An arginine on a loop of the target, a DUF4304 domain-containing protein from Exiguobacterium, meets the starting nanobody in two ways: it pairs with a glutamate in CDR2 and lies against hydrophobic side chains in CDR3. The site around it is mostly loops, rich in both positive and negative charges. Every structure and binding effect described here comes from computational prediction, and none has been measured.

Target sequence: MRSIRFLYIFELNDVKENLMLSQQRKDMITILKREVVPYLRSQQFQGSFPHFRRLQSDQIDLITFQFNRHGGSFIIELAQASAAGFQTYWGEQITPQKMTAHDVDVDARRRLGSHSSYEDGIWFSYESAQSEQDYIRVAQQVIASFEQDVSHGAKK

Starting nanobody: EVQLVESGGGLVQPGGSLTLSCAASGSGYKADSMAWYRQAPGKKRELVAEIDYYGSTYYMDSVKGRFTISRDNAKNSVYLQMNSLRAEDTAVYYCAAIKDIDYDSYPDHWGQGTLVTVSS

A model of the two together, with the target as the first chain:
């Protein structure tokens, strides 16, 4: 009989790897909430992580942080929609206060770092992060990318 | 309603190749990500490969370098090129569509499956 210790060790390594990836994601989210969300607030975005909204006169700007389900990175979805909100195909009205970038069809959204819905954006990687400063560096990259963005960035 | 229709399965010898295809039909549905899963007899269904709208891919370790996932957004279709097939690749292969990618996302739609048998 093949050793049950071997199978147990193999399964433990898989669980340990998954716990490390989950902890890395939690650490990244903690730093994004601390370092990036205040920047978004200063740019008049409201809401709570991962979804943010900025109401303008006839449109609403939408930001959604979308994490790689396989770990180690995230992208930021950007969208714009009518300030009147969105009506689902079954008749439910989604108010501007509840909209997310995911309510906009994938071919009409844009990723931060791109200029169109047909281009990929920046994949912000924290896979190699080993310290708080590594996560802060990723957050600084996010802010810099927002500052250069024409529709969801800083008004100068 | 969205329907996923797989094709391309069959019997193939070890070392052979197959191309699986899957098309999503219905009311202009546009998946954020599409994926191939497989299930061998007596085993749990497992993710084989996944591709997002922009072409970013994921592969399970045992198929890296042998399988290639691709998609055609205009046709709302996903493909799996399977090369250097091994007996352990024998399974029912399922196409899956995922509306929004998140670390906890589960596929919203599944195909009926197509059987791949790798045997001498």
């Amino acid at each position: 009989m093949r050793s049950i210790r071997f199978l147990y060790i193999f399964e433990l390594n898989d669980v340990k790897e998954n716990l490390m990836l989950s902890q890395q994601r939690k650490d990244m989210i903690t730093i994004l909430k601390r370092e990036v969300v205040p920047y978004l607030r200063s740019q008049q975005f409201q809401g709570s992580f991962p979804h943010f909204r900025r109401l303008q006169s006839d449109q609403i700007d939408l930001i959604t942080f979308q994490f790689n389900r396989h770990g180690g990175s995230f992208i930021i979805e950007l969208a714009q929609a009518s300030a009147a909100g969105f009506q689902t195909y079954w008749g439910e009205q989604i108010t501007p206060q509840k909209m997310t970038a995911h309510d906009v069809d994938v071919d009409a959204r844009r990723r931060l770092g791109s200029h169109s819905s047909y281009e990929d954006g920046i994949w912000f990687s924290y896979e190699s992060a080993q310290s708080e400063q590594d996560y802060i560096r990723v957050a600084q990259q996010v802010i810099a990318s927002f500052e250069q963005d024409v529709s969801h960035g800083a008004k100068k | 309603e969205v329907q996923l229709v797989e094709s391309g399965g069959g019997l193939v010898q070890p070392g052979g190749s197959l191309t699986l295809s899957c098309a999503a039909s219905g009311s202009g549905y546009k998946a954020d990500s599409m994926a191939w899963y497989r299930q061998a007899p007596g085993k749990k269904r497992e993710l084989v490969a996944e591709i997002d709208y922009y072409g970013s891919t994921y592969y399970m370790d045992s198929v890296k370098g042998r399988f290639t996932i691709s998609r055609d957004n205009a046709k709302n279709s996903v493909y799996l090129q399977m090369n250097s097939l091994r007996a352990e690749d024998t399974a029912v292969y399922y196409c899956a569509a995922i509306k929004d990618i998140d670390y906890d996302s589960y596929p919203d739609h599944w195909g009926q499956g197509t059987l791949v048998t790798v045997s001498s």

Residues are numbered sequentially along each chain, without an antibody numbering scheme. Each step makes one or more changes to the incumbent, the best binder so far.

The first step, Tyr53→Phe, removes the hydroxyl from a CDR2 ring that rests against the target's Val106 and Asp107. The change is predicted to be neutral, and the starting design remains the incumbent. Phenylalanine keeps the same neighbours, suggesting that the ring does the work here.

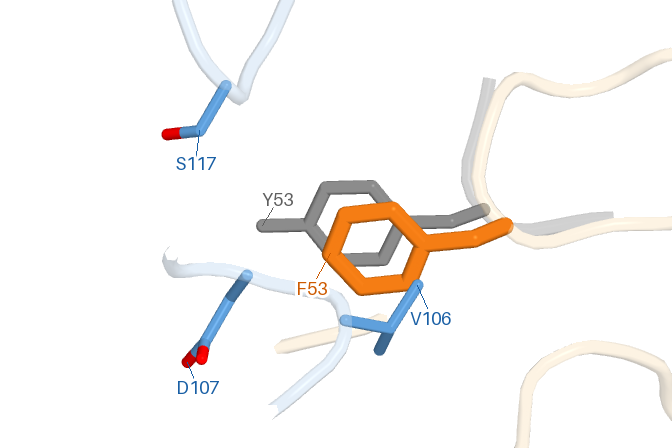
Tyr53→Phe beside target Val106, Asp107 and Ser117, with the old side chain gray, the new one orange and target residues blue. These views use one predicted model apiece and draw its polar contacts as dashes; the text counts only contacts that most of the models share.

Next comes Asp32→Ser/Tyr54→Lys. In CDR1, Asp32 forms a salt bridge with target Arg109. In CDR2, Tyr54 lies against target Arg111, Tyr118, Glu119 and Asp120 and hydrogen-bonds to the backbone of Ser117. Predicted affinity is much lower, and the pair is dropped. No reliable bound arrangement emerges. Replacing a broad ring with a positive charge near Arg111 is a plausible cause, but the two changes cannot be separated.

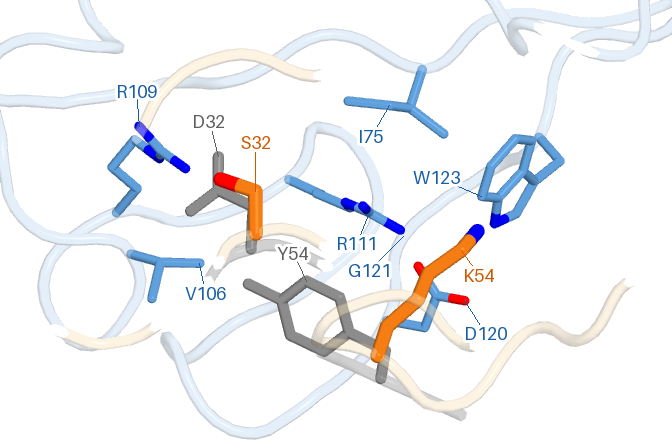
Asp32→Ser/Tyr54→Lys overlaid on the earlier design's pose, near target Arg109, Arg111 and Asp120.

Ser56→Asn alters a CDR2 residue that hydrogen-bonds to target Asp120. This variant is predicted to bind more tightly and becomes the incumbent. Asparagine bonds to the same partner, so the contacts alone do not explain the gain; its longer side chain may reach the carboxylate at a better angle.

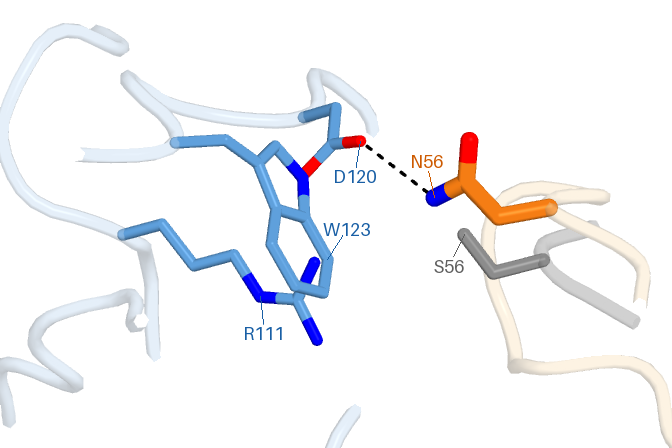
Ser56→Asn with target Arg111, Asp120 and Trp123.

Gly28→Tyr/Asp32→Tyr puts two rings into CDR1, where Gly28 only grazes target Tyr89 and Asp105, and Asp32 pairs with target Arg109. The predicted effect is strongly negative, so neither change is kept. The binder can no longer be placed with confidence, perhaps because one or both positions lack room for a ring.

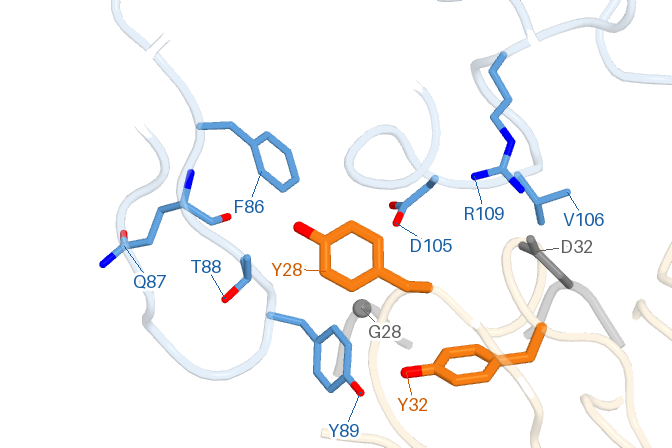
Gly28→Tyr/Asp32→Tyr superimposed on the earlier design's pose, with target Tyr89, Asp105, Val106 and Arg109.

Gly28→Ile/Ile101→Tyr replaces the same glycine along with a CDR3 isoleucine that touches target Gln66 and Arg69, and whose backbone hydrogen-bonds to Gln66. The combination is predicted to be highly deleterious and is discarded. There is no dependable complex to inspect. Glycine permits backbone shapes that other residues resist, so losing it may distort CDR1, but this step cannot convict either change individually.

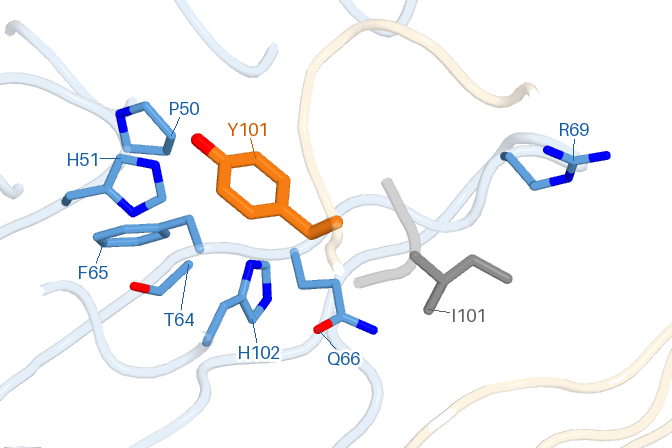
Ile101→Tyr laid onto the earlier design's pose, near target Gln66, Arg69 and His102.

With Asp32→Arg/Tyr54→Arg, arginines replace the partner of target Arg109 and the ring covering target Arg111 and Tyr118 to Asp120. The variant is predicted to bind far more weakly, and the incumbent stands. Its position on the target is uncertain. Repulsion is a reasonable inference, since each new arginine would face one of the target's own.

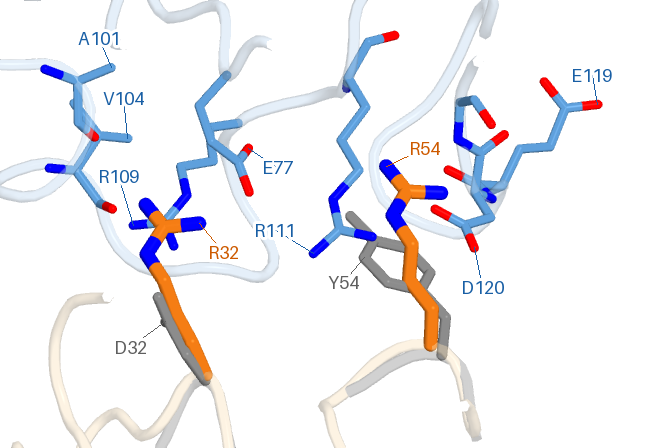
Asp32→Arg/Tyr54→Arg overlaid on the earlier design's pose, with target Glu77, Arg109, Arg111 and Asp120.

Asp32→Gln/His109→Ile removes the charge that pairs with target Arg109, together with a CDR3 histidine that hydrogen-bonds to target Tyr89. Predicted affinity is about the same, and the pair is not adopted. Gln32 hydrogen-bonds to target Glu77 and Arg109, while the binder's Ile109 finds no lasting partner and its Tyr29 loses contact with Tyr89. Neutral hydrogen bonds may be able to stand in for the salt bridge, although the two changes could also offset each other.

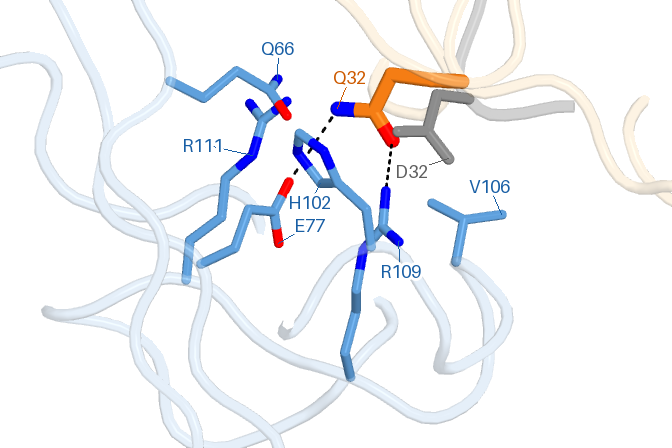
Asp32→Gln among target Glu77, Val106, Arg109 and Arg111.

Tyr54→His places a smaller, more polar ring where tyrosine meets target Arg111, Tyr118, Glu119 and Asp120. The predicted effect is negative, so tyrosine stays. Histidine keeps those neighbours and hydrogen-bonds to Arg111 and to the target backbone at Ser117 and Glu119. Extra hydrogen bonds need not help, because polar groups give up bonds to water to form them, and the larger ring's surface may be worth more.

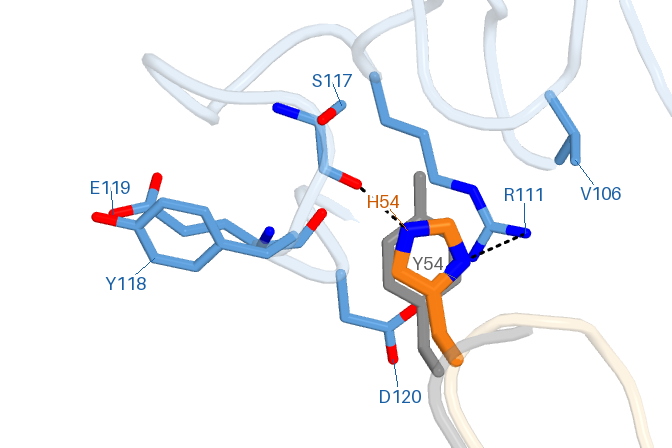
Tyr54→His against target Arg111 and the stretch from Ser117 to Asp120.

Tyr54→Ile offers that same patch a branched aliphatic side chain. Predicted affinity is far lower, and the change is rejected. Isoleucine still touches target Arg111, Tyr118 and Glu119 but misses Asp120, and the binder's Tyr53 shifts from target Asp107 toward Glu77 and Tyr118. Hydrophobicity alone seems insufficient; a flat aromatic face probably fits better against the arginine and the adjoining loop.

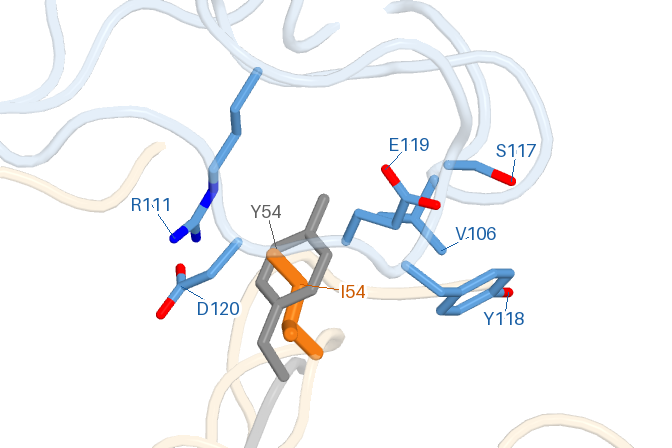
Tyr54→Ile with target Arg111, Tyr118, Glu119 and Asp120.

Asp52→His/Tyr103→Met changes a CDR2 acid that forms a salt bridge with target Arg111 and a CDR3 ring that leans on target Arg25 and Phe67. Together they are predicted to be strongly deleterious, and both are abandoned. No convincing binding mode is found. The lost charge pair, the lost ring or both could be responsible.

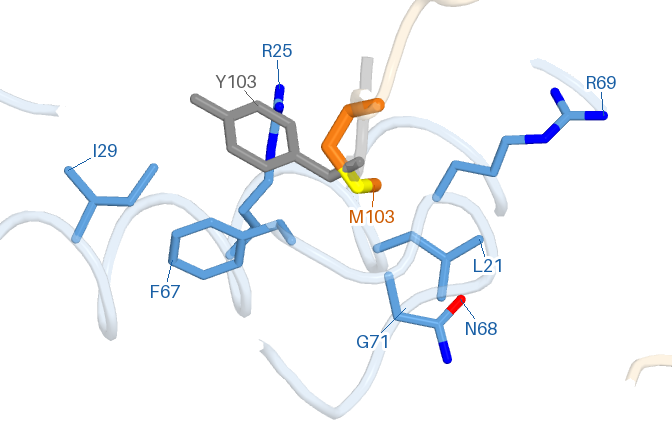
Tyr103→Met near target Arg25, Phe67 and Arg69.

Lys30→Arg keeps the charge of a CDR1 lysine that lies along target Asp105 and Asp107 and forms a salt bridge with the latter. The variant is predicted to bind more weakly, so lysine is retained. Arginine preserves the bridge but rests against target Val106 instead, and the binder's Asp102 loses a hydrogen bond to the backbone of target Phe67. The slimmer lysine may simply fit these acids better.

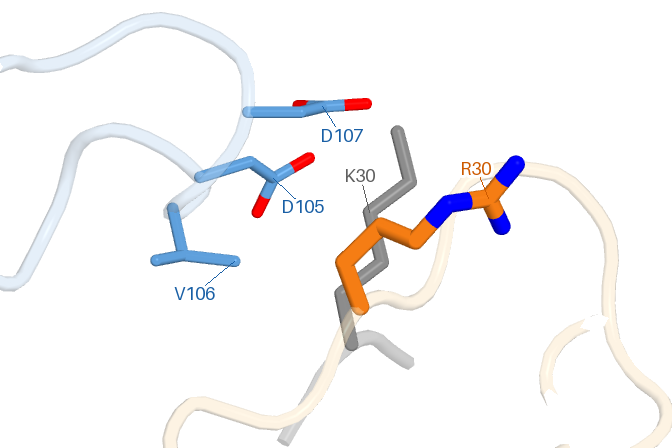
Lys30→Arg alongside target Asp105, Val106 and Asp107.

Tyr58→Trp/Asp100→Ser involves two target histidines: Tyr58 in CDR2 touches His70, and Asp100 in CDR3 touches His102. Predicted affinity is higher, and both changes join Asn56 in the incumbent. Each new residue keeps its predecessor's partner. Tryptophan may cover His70 more fully, or position 100 may do better without a charge, but neither change is isolated.

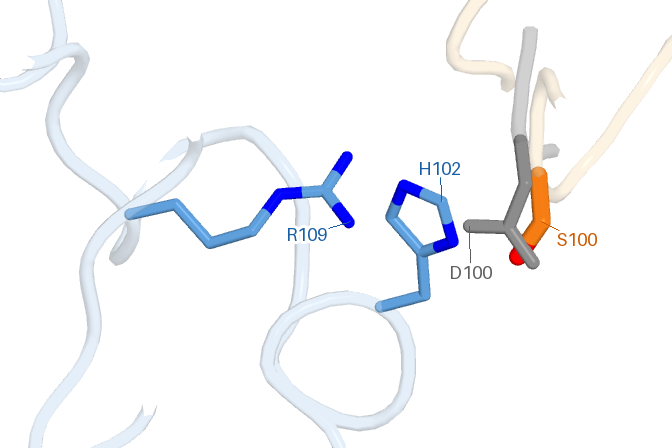
Asp100→Ser with target His102 and Arg109.

Tyr29→Ile/Tyr54→Arg exchanges a CDR1 ring resting on target Tyr89 and the CDR2 ring spanning target Arg111 and Tyr118 to Asp120. The predicted effect is large and negative, leaving the incumbent in place. Ile29 still touches Tyr89. Arg54 gains a salt bridge with target Glu77, but sits near the like charge of Arg111 and loses Tyr118 and Asp120. That fits a preference for tyrosine at position 54, though Ile29 may share the cost.

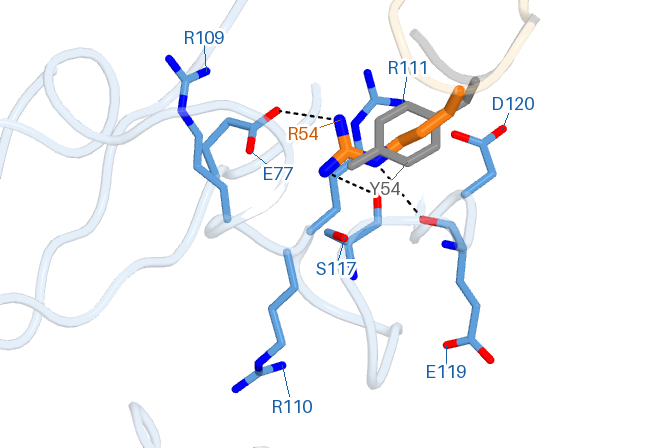
Tyr54→Arg among target Glu77, Arg111, Ser117 and Glu119.

Ser100→Tyr/Ile101→Tyr enlarges adjacent CDR3 residues that contact target His102 and Gln66, respectively. The pair is predicted to be beneficial and is carried forward. Tyr100 stays against His102, while Tyr101 spreads over target Gln66, Asn68 and Arg69, hydrogen-bonding to Asn68 and the Arg69 backbone. The binder's Tyr103 gains contact with Arg69 and a backbone-to-backbone hydrogen bond with target Phe67, and its Trp58 gains a hydrogen bond to target His70. Fuller coverage probably explains the gain, though the credit cannot be divided. Since Tyr101 is accommodated here, Gly28→Ile becomes the likelier culprit in their earlier pairing.

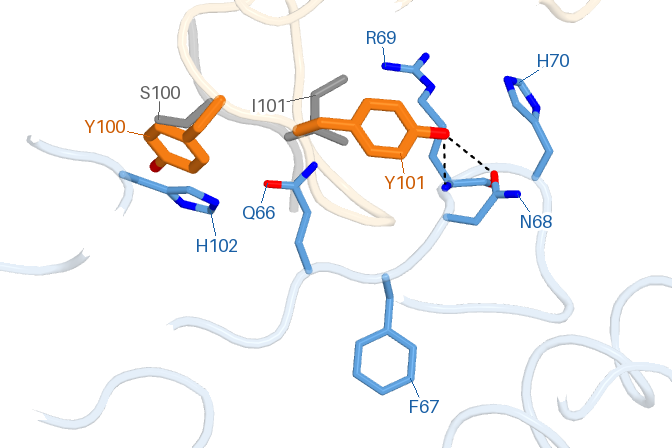
Ser100→Tyr/Ile101→Tyr beside target Gln66, Asn68, Arg69 and His102.

Tyr101→Phe then removes the hydroxyl from the residue that bonds to target Asn68 and the Arg69 backbone. Predicted affinity is essentially unchanged, and the incumbent keeps tyrosine. Phenylalanine loses those bonds but still lies against target Gln66 and Arg69, which suggests that the ring matters more than its polar tip.

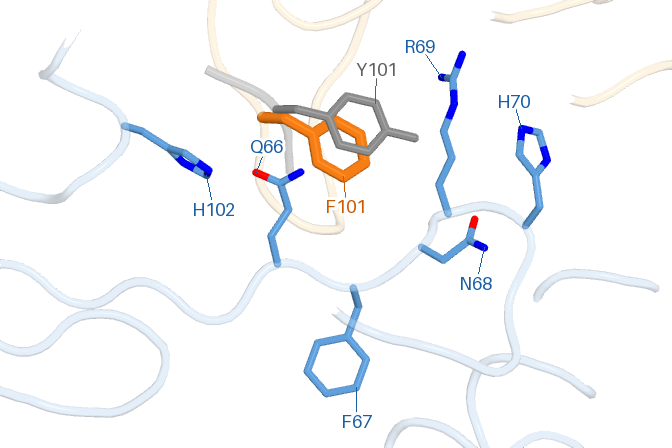
Tyr101→Phe with target Gln66, Asn68 and Arg69.

Asp32→Asn neutralizes a side chain that now pairs with target Arg109, touches Val106 and sits near the like charge of Glu77. The predicted effect is neutral, so aspartate remains. Asparagine hydrogen-bonds to Arg109, much as glutamine does. Relief from Glu77 may compensate for the lost salt bridge.

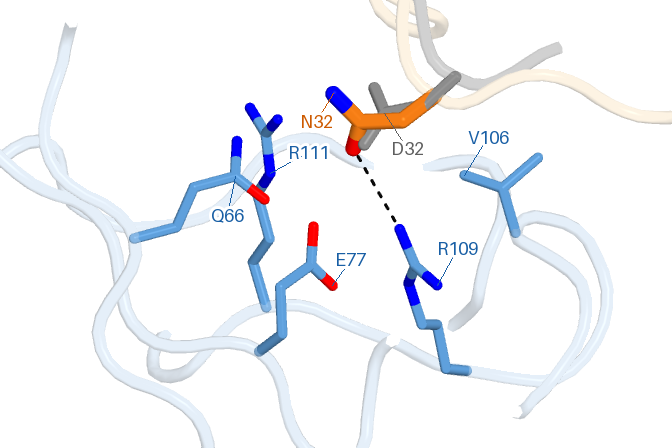
Asp32→Asn near target Glu77, Val106 and Arg109.

Asp104→Trp puts a large ring at a CDR3 position with no persistent target contact. It is predicted to be neutral and is not kept. Tryptophan only brushes target Arg25, so the added bulk apparently finds little surface to cover.

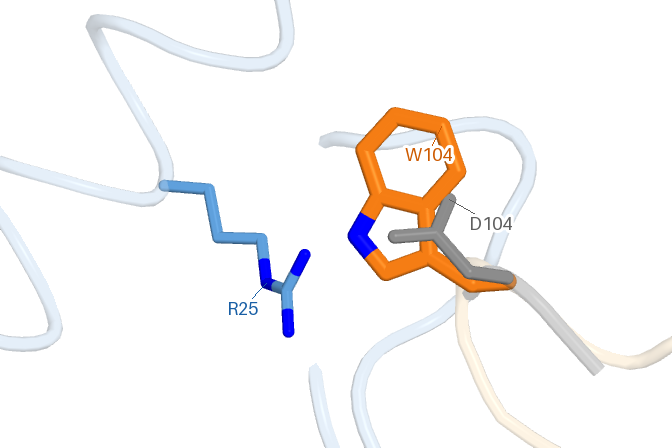
Asp104→Trp with target Arg25.

Asp32→Arg/Asn56→Asp reverses the charge facing target Arg109 and turns the amide that bonds to target Asp120 into an acid. This variant is predicted to bind much more weakly and is set aside. It yields no trustworthy complex, but each change would bring like charges together, so either could contribute.

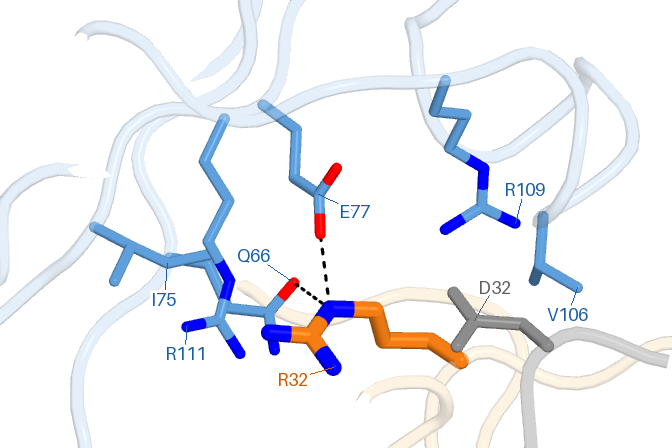
Asp32→Arg among target Glu77, Val106, Arg109 and Arg111.

The best design overall carries Ser56→Asn/Tyr58→Trp/Asp100→Tyr/Ile101→Tyr. Its predicted affinity is much higher than that of the starting nanobody, although confidence in the modelled interface is only moderate.

Final nanobody: EVQLVESGGGLVQPGGSLTLSCAASGSGYKADSMAWYRQAPGKKRELVAEIDYYGNTWYMDSVKGRFTISRDNAKNSVYLQMNSLRAEDTAVYYCAAIKYYDYDSYPDHWGQGTLVTVSS

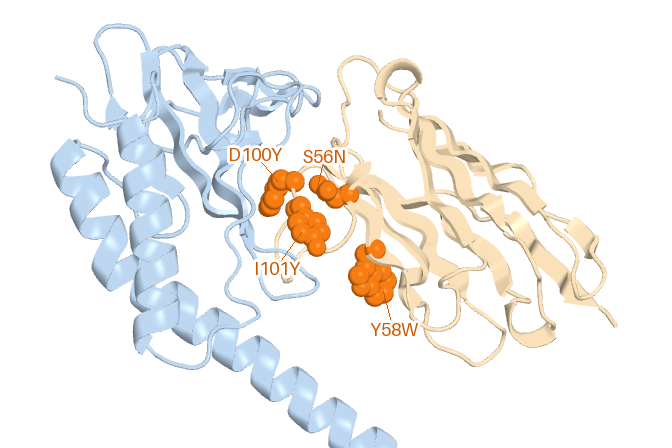
The whole final complex, with the target pale blue, the binder pale orange and side chains that differ from the start as orange spheres.

Against this target, the predictions favor broad aromatic side chains supported by well-matched polar groups. The clearest preference is for tyrosine at binder position 54, over target Arg111 and Tyr118 to Asp120. Rings at 100 and 101 are favored together, against target His102 and the Gln66 to Arg69 stretch, and either tyrosine or phenylalanine serves at 53 and 101. Asparagine at 56 suits target Asp120, and lysine at 30 suits target Asp107 better than arginine does. Tryptophan at 58, against target His70, has support only as part of a pair. Position 32 accepts an acid or an amide able to bond to target Arg109.

The best model also retains the salt bridges from binder Glu50 to target Arg69 and from binder Asp52 to target Arg111, as well as the binder's Tyr103 ring, though none is tested alone. The predictions argue against smaller or nonaromatic side chains at 54. On the less direct evidence of paired changes, they also discourage bulk at 28, arginine or tyrosine at 32, and an acid at 56.